Researcher: The target is a DUF1722 domain-containing protein from Bacillales. Its site is a largely helical surface formed by both ends of the chain, and the binder is an antibody Fv.

Target sequence: MNERRLMEQLWSREKYRVMYHSQAHYDRIRETLKENPALSDIETLIGEAVRIPPTPGSVRNAVQHMWGYFKKEADDSEKQEYLRLVEGASSGTIREKELLQFLGELAVKYSAEYLLNSTILKQPPH

Starting design: VH: EVQLVQSGAEVKKPGESLKISCKGSGYSFTYYDIGWVRQMPGKGLEWMGIIYPAYSLTRYSPSFQGQVTISADKSITTAYLQWSSLKASDTAMYYCARRDFFAGFDYWGQGTLVTVSS VL: DIVMTQTPLSSPVTLGQPASISCRSSQSVEDDNGFKFLSWLQQRPGQPPRLLIYDVSNRFSGVPDRFSGSGAGTDFTLKISRVEAEDVGVYYCMQSLRLPDTFGGGTKVEIK

Folding the sequences together gives this model.
């Protein structure tokens, strides 16, 4: 198996989870991937990222990127539900898991297969 | 070792119901999806639909929408395919297969032969 | 739906000689990230399908190196460099970029 291809597959599964925790690690891993790293280098950086507690800003940033898959296809009720969930998650009145579950449901409905593969949606945090 | 083990062969009459099973083992059940594939005698492969265990949701081929129900029970790592009323034209081999985003159907069950005759 | 068209329908081959199977997709099987969702399956007589090749050219675990895949655009090829008796069966290409997943019609490889 080609180690580069394994890295790309790993990154595709983990990139939104990394972004959820740390934009800085997201950027660092993207740059590292340009430098022909070992698979273990990418695994280490991902591990470091997920140990960083997410912030309201990092959560919003990751969620907005995933929402981008649906902006053109979502109907008005889905857009209103998204805004409600984002506002509630930001204010602490809604659990972040509910927002992530909603995104997973949209990914199935609109056949966003790349997102369905993402671990942040398959195994959302509490 | 990844395994998908299907329930045994079935002989049925038209109008009867049927639920066949596909038990996955050796992997994290919710990290992968399960597809169902029909193979009519002497014919090729037909994609019937898929279940996403992580999301508890299904998608069907238009040809099979309304004709079958695909479901899963995560607690026993098992997917199901069921008919409420079998037809003779449902006679076929039915495979479950694990769907990986990159590899497609990477592991397959052994198949369940369903024979529907009056 | 993405239509997968395989040729030939049947490929009788002398033992030890090469075999080549073609698959054409009706549209691209590549996503925006450069992943190519084209795979090849083998179905031996009386057995379930098994994965041979994915991402156009990557051999799956346990697949002998006499099997190779190639392709660009919408045209893909599976090659068997030296056909062995256990290679008899039907070969399918498959795309998994867009649901429904779709299969080629199959190519029967047999020893003549």
């Amino acid at each position: 198996m080609n180690e580069r291809r394994l890295m790309e597959q790993l990154w595709s599964r983990e990139k939104y989870r990394v972004m959820y925790h740390s934009q800085a690690h997201y950027d660092r891993i993207r740059e590292t991937l340009k430098e022909n790293p070992a698979l273990s280098d990418i695994e280490t950086l991902i591990g470091e990222a997920v140990r960083i507690p997410p912030t309201p800003g990092s959560v919003r940033n990751a969620v907005q990127h995933m929402w981008g898959y649906f902006k053109k296809e979502a109907d008005d009720s889905e857009k209103q539900e998204y805004l409600r969930l984002v506002e509630g998650a930001s204010s602490g009145t809604i659990r972040e898991k509910e927002l992530l579950q909603f995104l997973g449901e949209l990914a199935v409905k609109y056949s966003a297969e790349y997102l369905l593969n993402s671990t942040i949606l398959k195994q959302p945090p509490h | 070792e990844v395994q998908l083990v299907q329930s045994g062969a079935e002989v049925k009459k038209p109008g009867e119901s049927l639920k066949i099973s596909c038990k996955g083992s050796g992997y994290s059940f919710t990290y992968y999806d399960i597809g169902w594939v029909r193979q009519m005698p002497g014919k090729g492969l037909e994609w019937m639909g898929i279940i996403y265990p992580a999301y508890s949701l299904t998608r069907y081929s238009p040809s099979f929408q309304g004709q079958v129900t695909i479901s899963a029970d995560k607690s026993i790592t098992t997917a199901y395919l069921q008919w409420s009323s079998l037809k003779a034209s449902d006679t076929a081999m039915y495979y479950c297969a694990r769907r990986d985003f990159f590899a497609g159907f990477d592991y397959w069950g052994q198949g369940t032969l369903v024979t529907v005759s009056s | 739906d993405i239509v997968m068209t395989q040729t030939p329908l049947s490929s009788p081959v002398t033992l030890g000689q090469p075999a080549s199977i073609s698959c054409r997709s009706s549209q691209s099987v590549e996503d925006d990230n450069g992943f190519k969702f084209l795979s090849w399956l083998q179905q031996r007589p009386g057995q379930p399908p098994r994965l041979l090749i994915y991402d156009v050219s990557n051999r799956f675990s346990g697949v002998p190196d006499r099997f190779s895949g190639s392709g660009a655009g919408t045209d893909f090829t599976l090659k068997i460099s030296r056909v062995e008796a256990e290679d008899v069966g039907v070969y399918y290409c498959m795309q998994s970029l867009r649901l429904p997943d779709t299969f080629g019609g199959g190519t029967k490889v047999e020893i003549k």

Modeller: Every structure, gain, loss and unchanged result here is a computational estimate rather than a measurement. Numbering runs sequentially along each chain, with no antibody scheme.

Researcher: What does heavy-chain F102->H do in CDR-H3?

Modeller: It is predicted to diminish binding sharply. Both rings rest against target Q9, and histidine adds a hydrogen bond to S12, but light-chain F35 loses contact with target E8. These shifts do not readily explain so large a penalty.

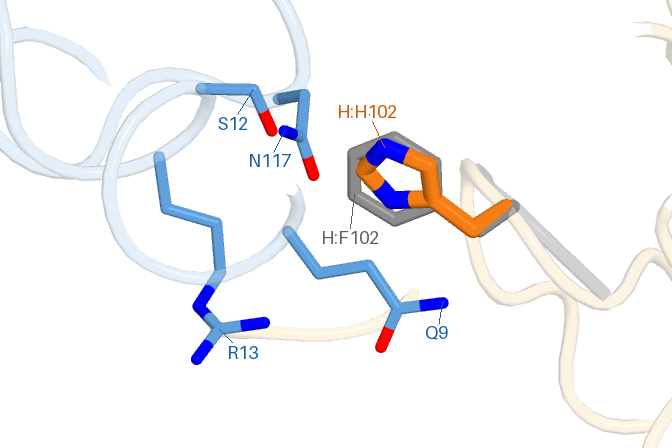
Heavy-chain F102->H near target Q9 and S12, with the old side chain gray, the new one orange and target residues blue. Here and below, any dashes link polar atoms that lie close in one sampled model; the text follows the consensus of the predictions, so the two can differ.

Researcher: And heavy-chain R59->P, in CDR-H2?

Modeller: The calculation disfavors it. Arginine lies against target V108 and hydrogen-bonds to its backbone and to S111, whereas proline only grazes V108. Proline cannot donate those bonds, which probably accounts for the loss.

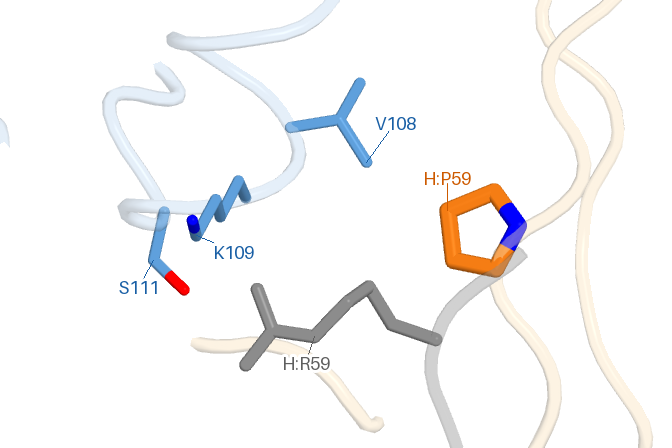
Heavy-chain R59->P beside target V108, K109 and S111.

Researcher: How does light-chain N33->H fare in CDR-L1?

Modeller: It is predicted to boost binding, so this candidate becomes the parent, the design on which further substitutions are made. Both side chains contact target Y114, but histidine's flat ring may fit the tyrosine better.

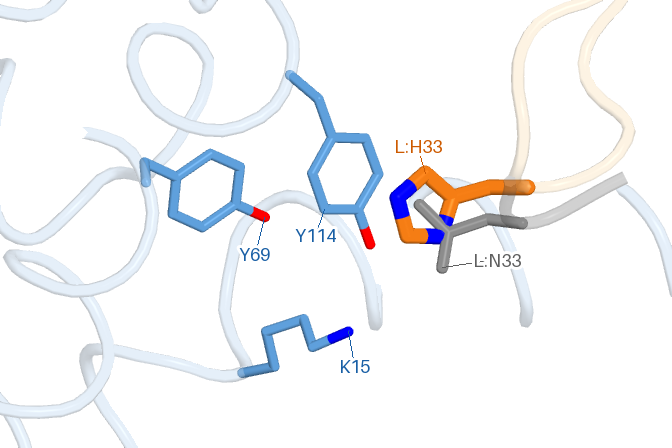
Light-chain N33->H with target K15, Y69 and Y114.

Researcher: What about light-chain D55->Q, in CDR-L2?

Modeller: It comes out about level in the prediction and is not kept. The salt bridge to target R5 disappears, leaving glutamine brushing Q9. Light-chain S57 and N58 gain hydrogen bonds to R5, which may compensate.

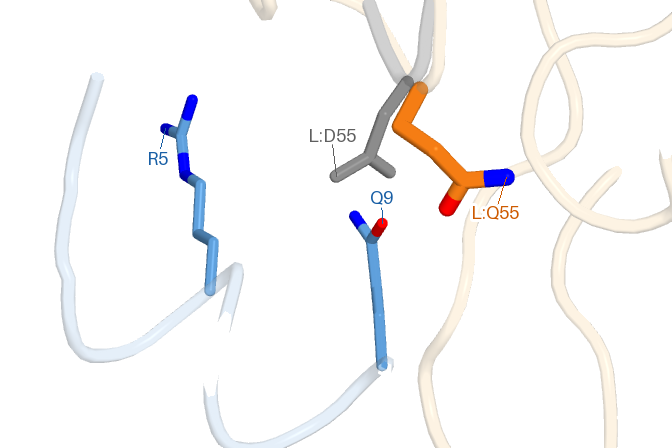
Light-chain D55->Q near target R5 and Q9.

Researcher: Back in CDR-L1, what follows from light-chain H33->I?

Modeller: The calculation strongly disfavors it. Isoleucine hardly reaches target Y114, and neighboring light-chain G34 and F35 lose contacts with target R5 and S12, respectively. A branched aliphatic side chain seems to seat this loop less well than the planar groups of histidine or asparagine.

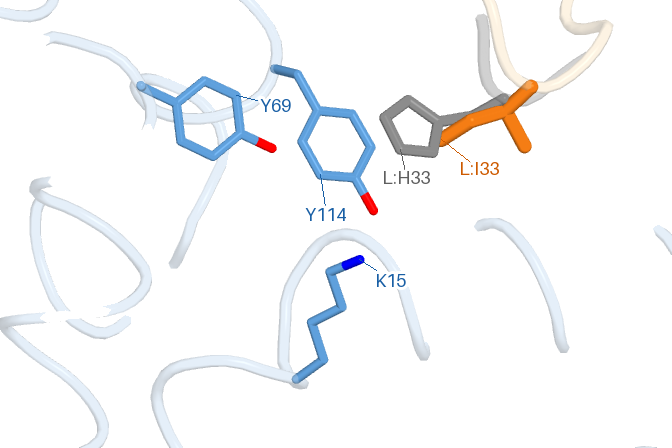
Light-chain H33->I with target K15, Y69 and Y114.

Researcher: What about heavy-chain D33->G + light-chain N58->S, in CDR-H1 and CDR-L2?

Modeller: That candidate comes out far behind in the prediction. In the parent, the aspartate forms a salt bridge with target K122 and the asparagine contacts M1. The altered antibody cannot be placed reliably, so its contacts are unknown. Losing the charge pair is a plausible cause, but neither substitution is isolated.

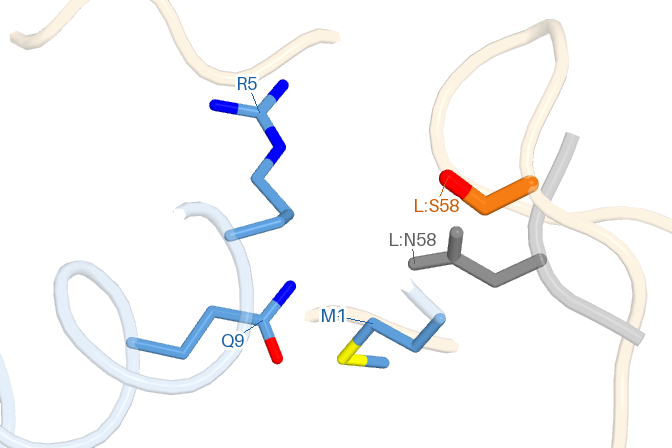
Light-chain N58->S near target M1, R5 and Q9.

Researcher: And heavy-chain A103->P, in CDR-H3?

Modeller: It is predicted to diminish binding. Alanine has no lasting target contact, and proline merely skims target Q9. Its rigid backbone may distort the loop, though the contacts do not establish that.

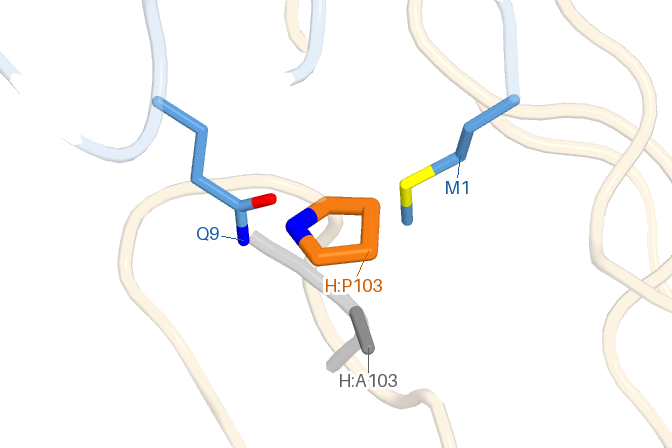
Heavy-chain A103->P near target M1 and Q9.

Researcher: How does heavy-chain S28->T compare, in CDR-H1?

Modeller: Predicted binding is essentially unchanged, and the parent stays. Serine's hydrogen bond to target Q123 goes, and threonine makes no consistent contact, suggesting that this peripheral bond is dispensable.

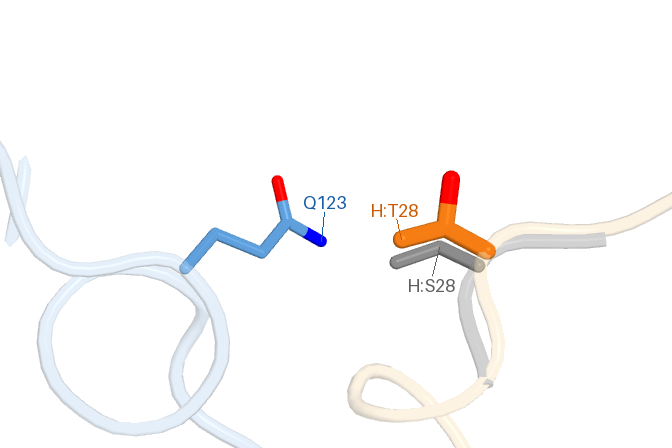
Heavy-chain S28->T beside target Q123.

Researcher: What of heavy-chain L57->I + light-chain G34->S, in CDR-H2 and CDR-L1?

Modeller: The calculation is indifferent, so neither is retained. Leucine contacts target E105 and V108, while isoleucine keeps only V108. Serine preserves glycine's hydrogen bond to target R5, which uses the binder's backbone. The essential interactions apparently survive.

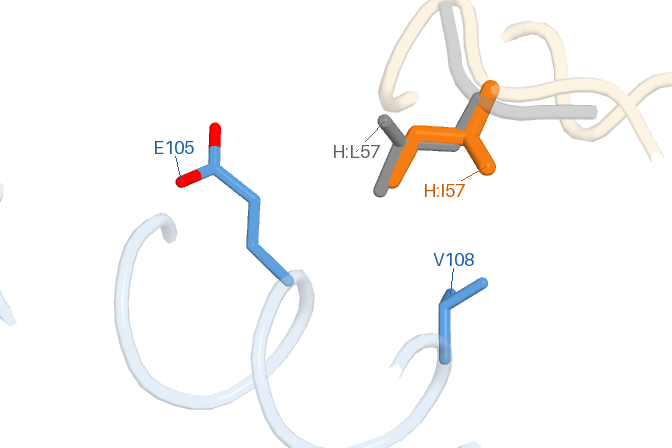
Heavy-chain L57->I beside target E105 and V108.

Researcher: And heavy-chain T58->A + light-chain D101->Y, in CDR-H2 and CDR-L3?

Modeller: This pair comes out ahead in the prediction, and both enter the parent. Neither old residue contacts the target consistently, nor does the alanine, and tyrosine only brushes target E113. Removing a negative charge near that glutamate might help, but the contacts explain little and the credit cannot be divided.

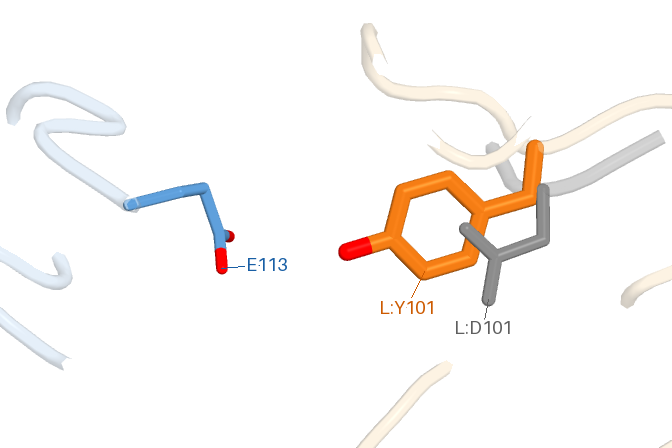
Light-chain D101->Y near target E113.

Researcher: What happens with heavy-chain F101->N, in CDR-H3?

Modeller: It is predicted to diminish binding greatly. Phenylalanine spans target E113, Y114 and N117, while the smaller, polar asparagine reaches only N117. Heavy-chain Y52 also loses its hydrogen bond to E113. A new salt bridge from heavy-chain D100 to target R13 does not rescue the candidate.

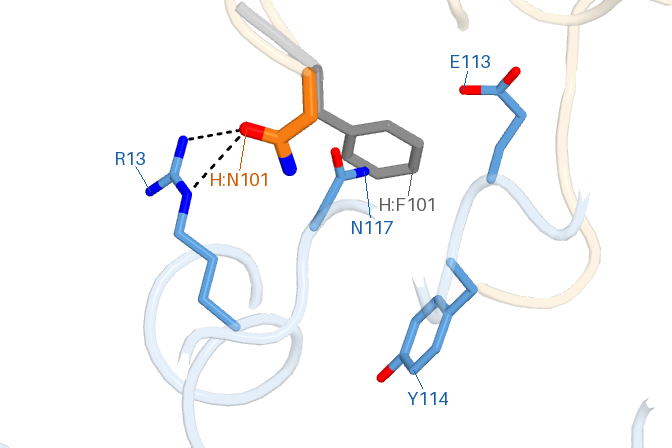
Heavy-chain F101->N with target R13, E113, Y114 and N117.

Researcher: And the framework substitution light-chain Y54->W?

Modeller: It roughly ties with the parent in the prediction and is set aside. Both aromatics lie against target M1. The larger tryptophan also reaches Q9, without evident benefit.

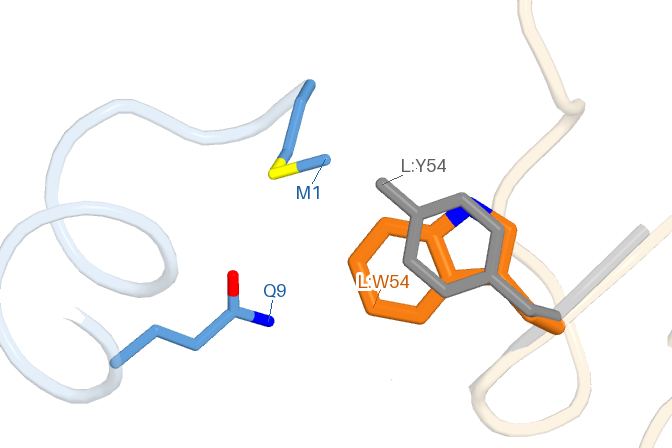
Light-chain Y54->W beside target M1 and Q9.

Researcher: How about heavy-chain Y31->D + light-chain H33->I, in CDR-H1 and CDR-L1?

Modeller: The pair is heavily disfavored by the calculation. Aspartate trades tyrosine's packing against target K122 and Q123 for hydrogen bonds, while isoleucine loses histidine's contact with Y114. That light-chain substitution is already costly alone in an earlier parent, so it may suffice to explain the drop.

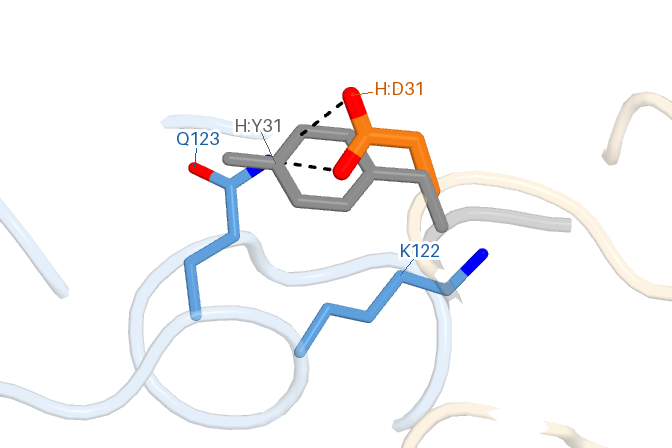
Heavy-chain Y31->D beside target K122 and Q123.

Researcher: What does heavy-chain F101->A + light-chain Y54->W give?

Modeller: Predicted binding holds about steady, and the parent remains. Alanine keeps target N117 but loses E113 and Y114, as asparagine does, while tryptophan again adds Q9 to M1. Lost ring packing therefore may not fully explain the asparagine result. A polar amide could be especially awkward there, or tryptophan could compensate here.

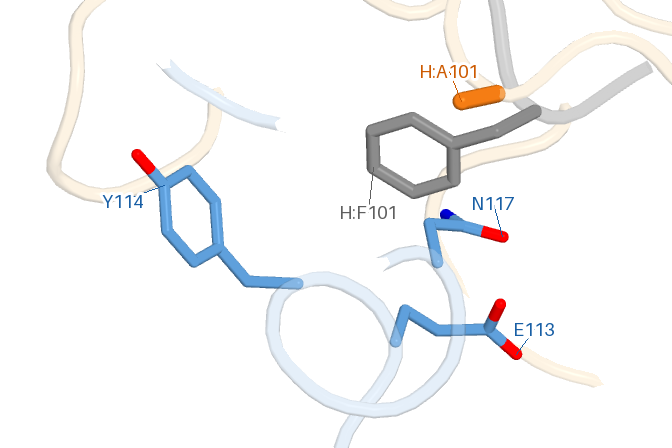
Heavy-chain F101->A with target E113, Y114 and N117.

Researcher: And heavy-chain A54->L + heavy-chain F102->H, in CDR-H2 and CDR-H3?

Modeller: The calculation favors this candidate, and both substitutions carry forward. Alanine only grazes target Q101, whereas leucine lies against K122, plausibly using the lysine's hydrocarbon stem. Histidine keeps phenylalanine's contact with target Q9, gives up R13 and hydrogen-bonds to S12. Since histidine alone fares badly in the starting design, its effect may depend on the leucine or on the intervening substitutions. Leucine's own contribution is not isolated.

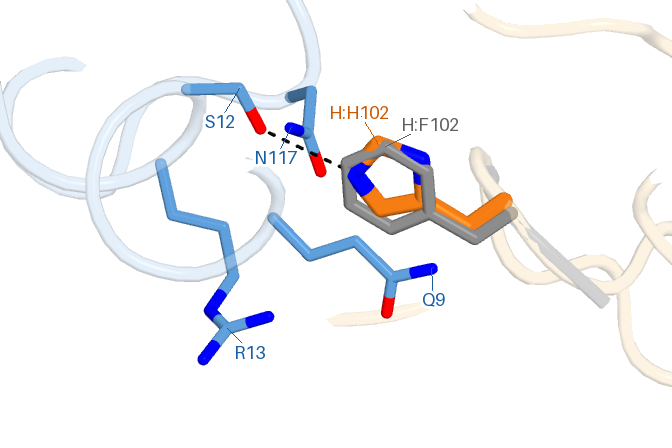
Heavy-chain F102->H with target Q9, S12 and R13.

Researcher: What about heavy-chain A103->M + light-chain N58->S, in CDR-H3 and CDR-L2?

Modeller: The prediction shows no real change, so neither is adopted. Methionine, like alanine, finds no stable target contact, and serine retains asparagine's contact with target M1. This tolerance points toward proline's rigidity and heavy-chain D33->G as the causes of the earlier setbacks involving these positions.

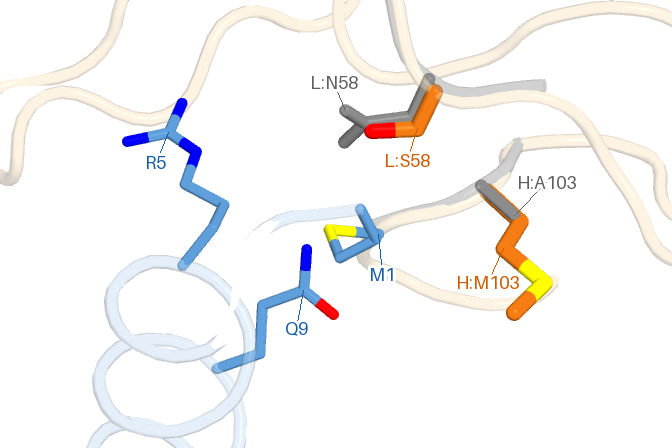
Heavy-chain A103->M + light-chain N58->S near target M1, R5 and Q9.

Researcher: Which design is best overall?

Modeller: The one carrying heavy-chain A54->L + T58->A + F102->H and light-chain N33->H + D101->Y. It comes out far ahead of the start in the prediction, with a confidently modelled interface.

Final design: VH: EVQLVQSGAEVKKPGESLKISCKGSGYSFTYYDIGWVRQMPGKGLEWMGIIYPLYSLARYSPSFQGQVTISADKSITTAYLQWSSLKASDTAMYYCARRDFHAGFDYWGQGTLVTVSS VL: DIVMTQTPLSSPVTLGQPASISCRSSQSVEDDHGFKFLSWLQQRPGQPPRLLIYDVSNRFSGVPDRFSGSGAGTDFTLKISRVEAEDVGVYYCMQSLRLPYTFGGGTKVEIK

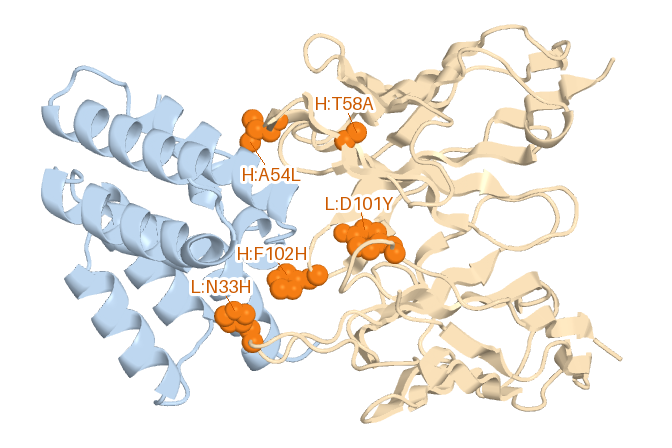
The whole final complex, with the target pale blue, the binder pale orange and side chains that differ from the start as orange spheres.

Researcher: What does this target want from a binder?

Modeller: The predictions favor rings around target Y114, supplied by light-chain H33 and F35 and heavy-chain F101. They also favor aromatic or aliphatic cover over the target's V108 and L116 patch, from heavy-chain Y52, Y55 and L57. Heavy-chain L54 against target K122 and heavy-chain H102 against target Q9 and S12 are supported as a pair, as are heavy-chain A58 and light-chain Y101.

Among polar contacts, heavy-chain R59 donates hydrogen bonds around target V108 and S111, and heavy-chain R99 pairs with target E113. Target R5 appears to accept either a salt bridge from light-chain D55 or neutral hydrogen bonds. Heavy-chain D33 is probably worth keeping, although in the final model it sits near the like-charged target E113 and lacks its original salt bridge.

The predictions argue against proline at heavy-chain 59 or 103, isoleucine at light-chain 33, asparagine at heavy-chain 101, and histidine at heavy-chain 102 as a lone change to the starting design.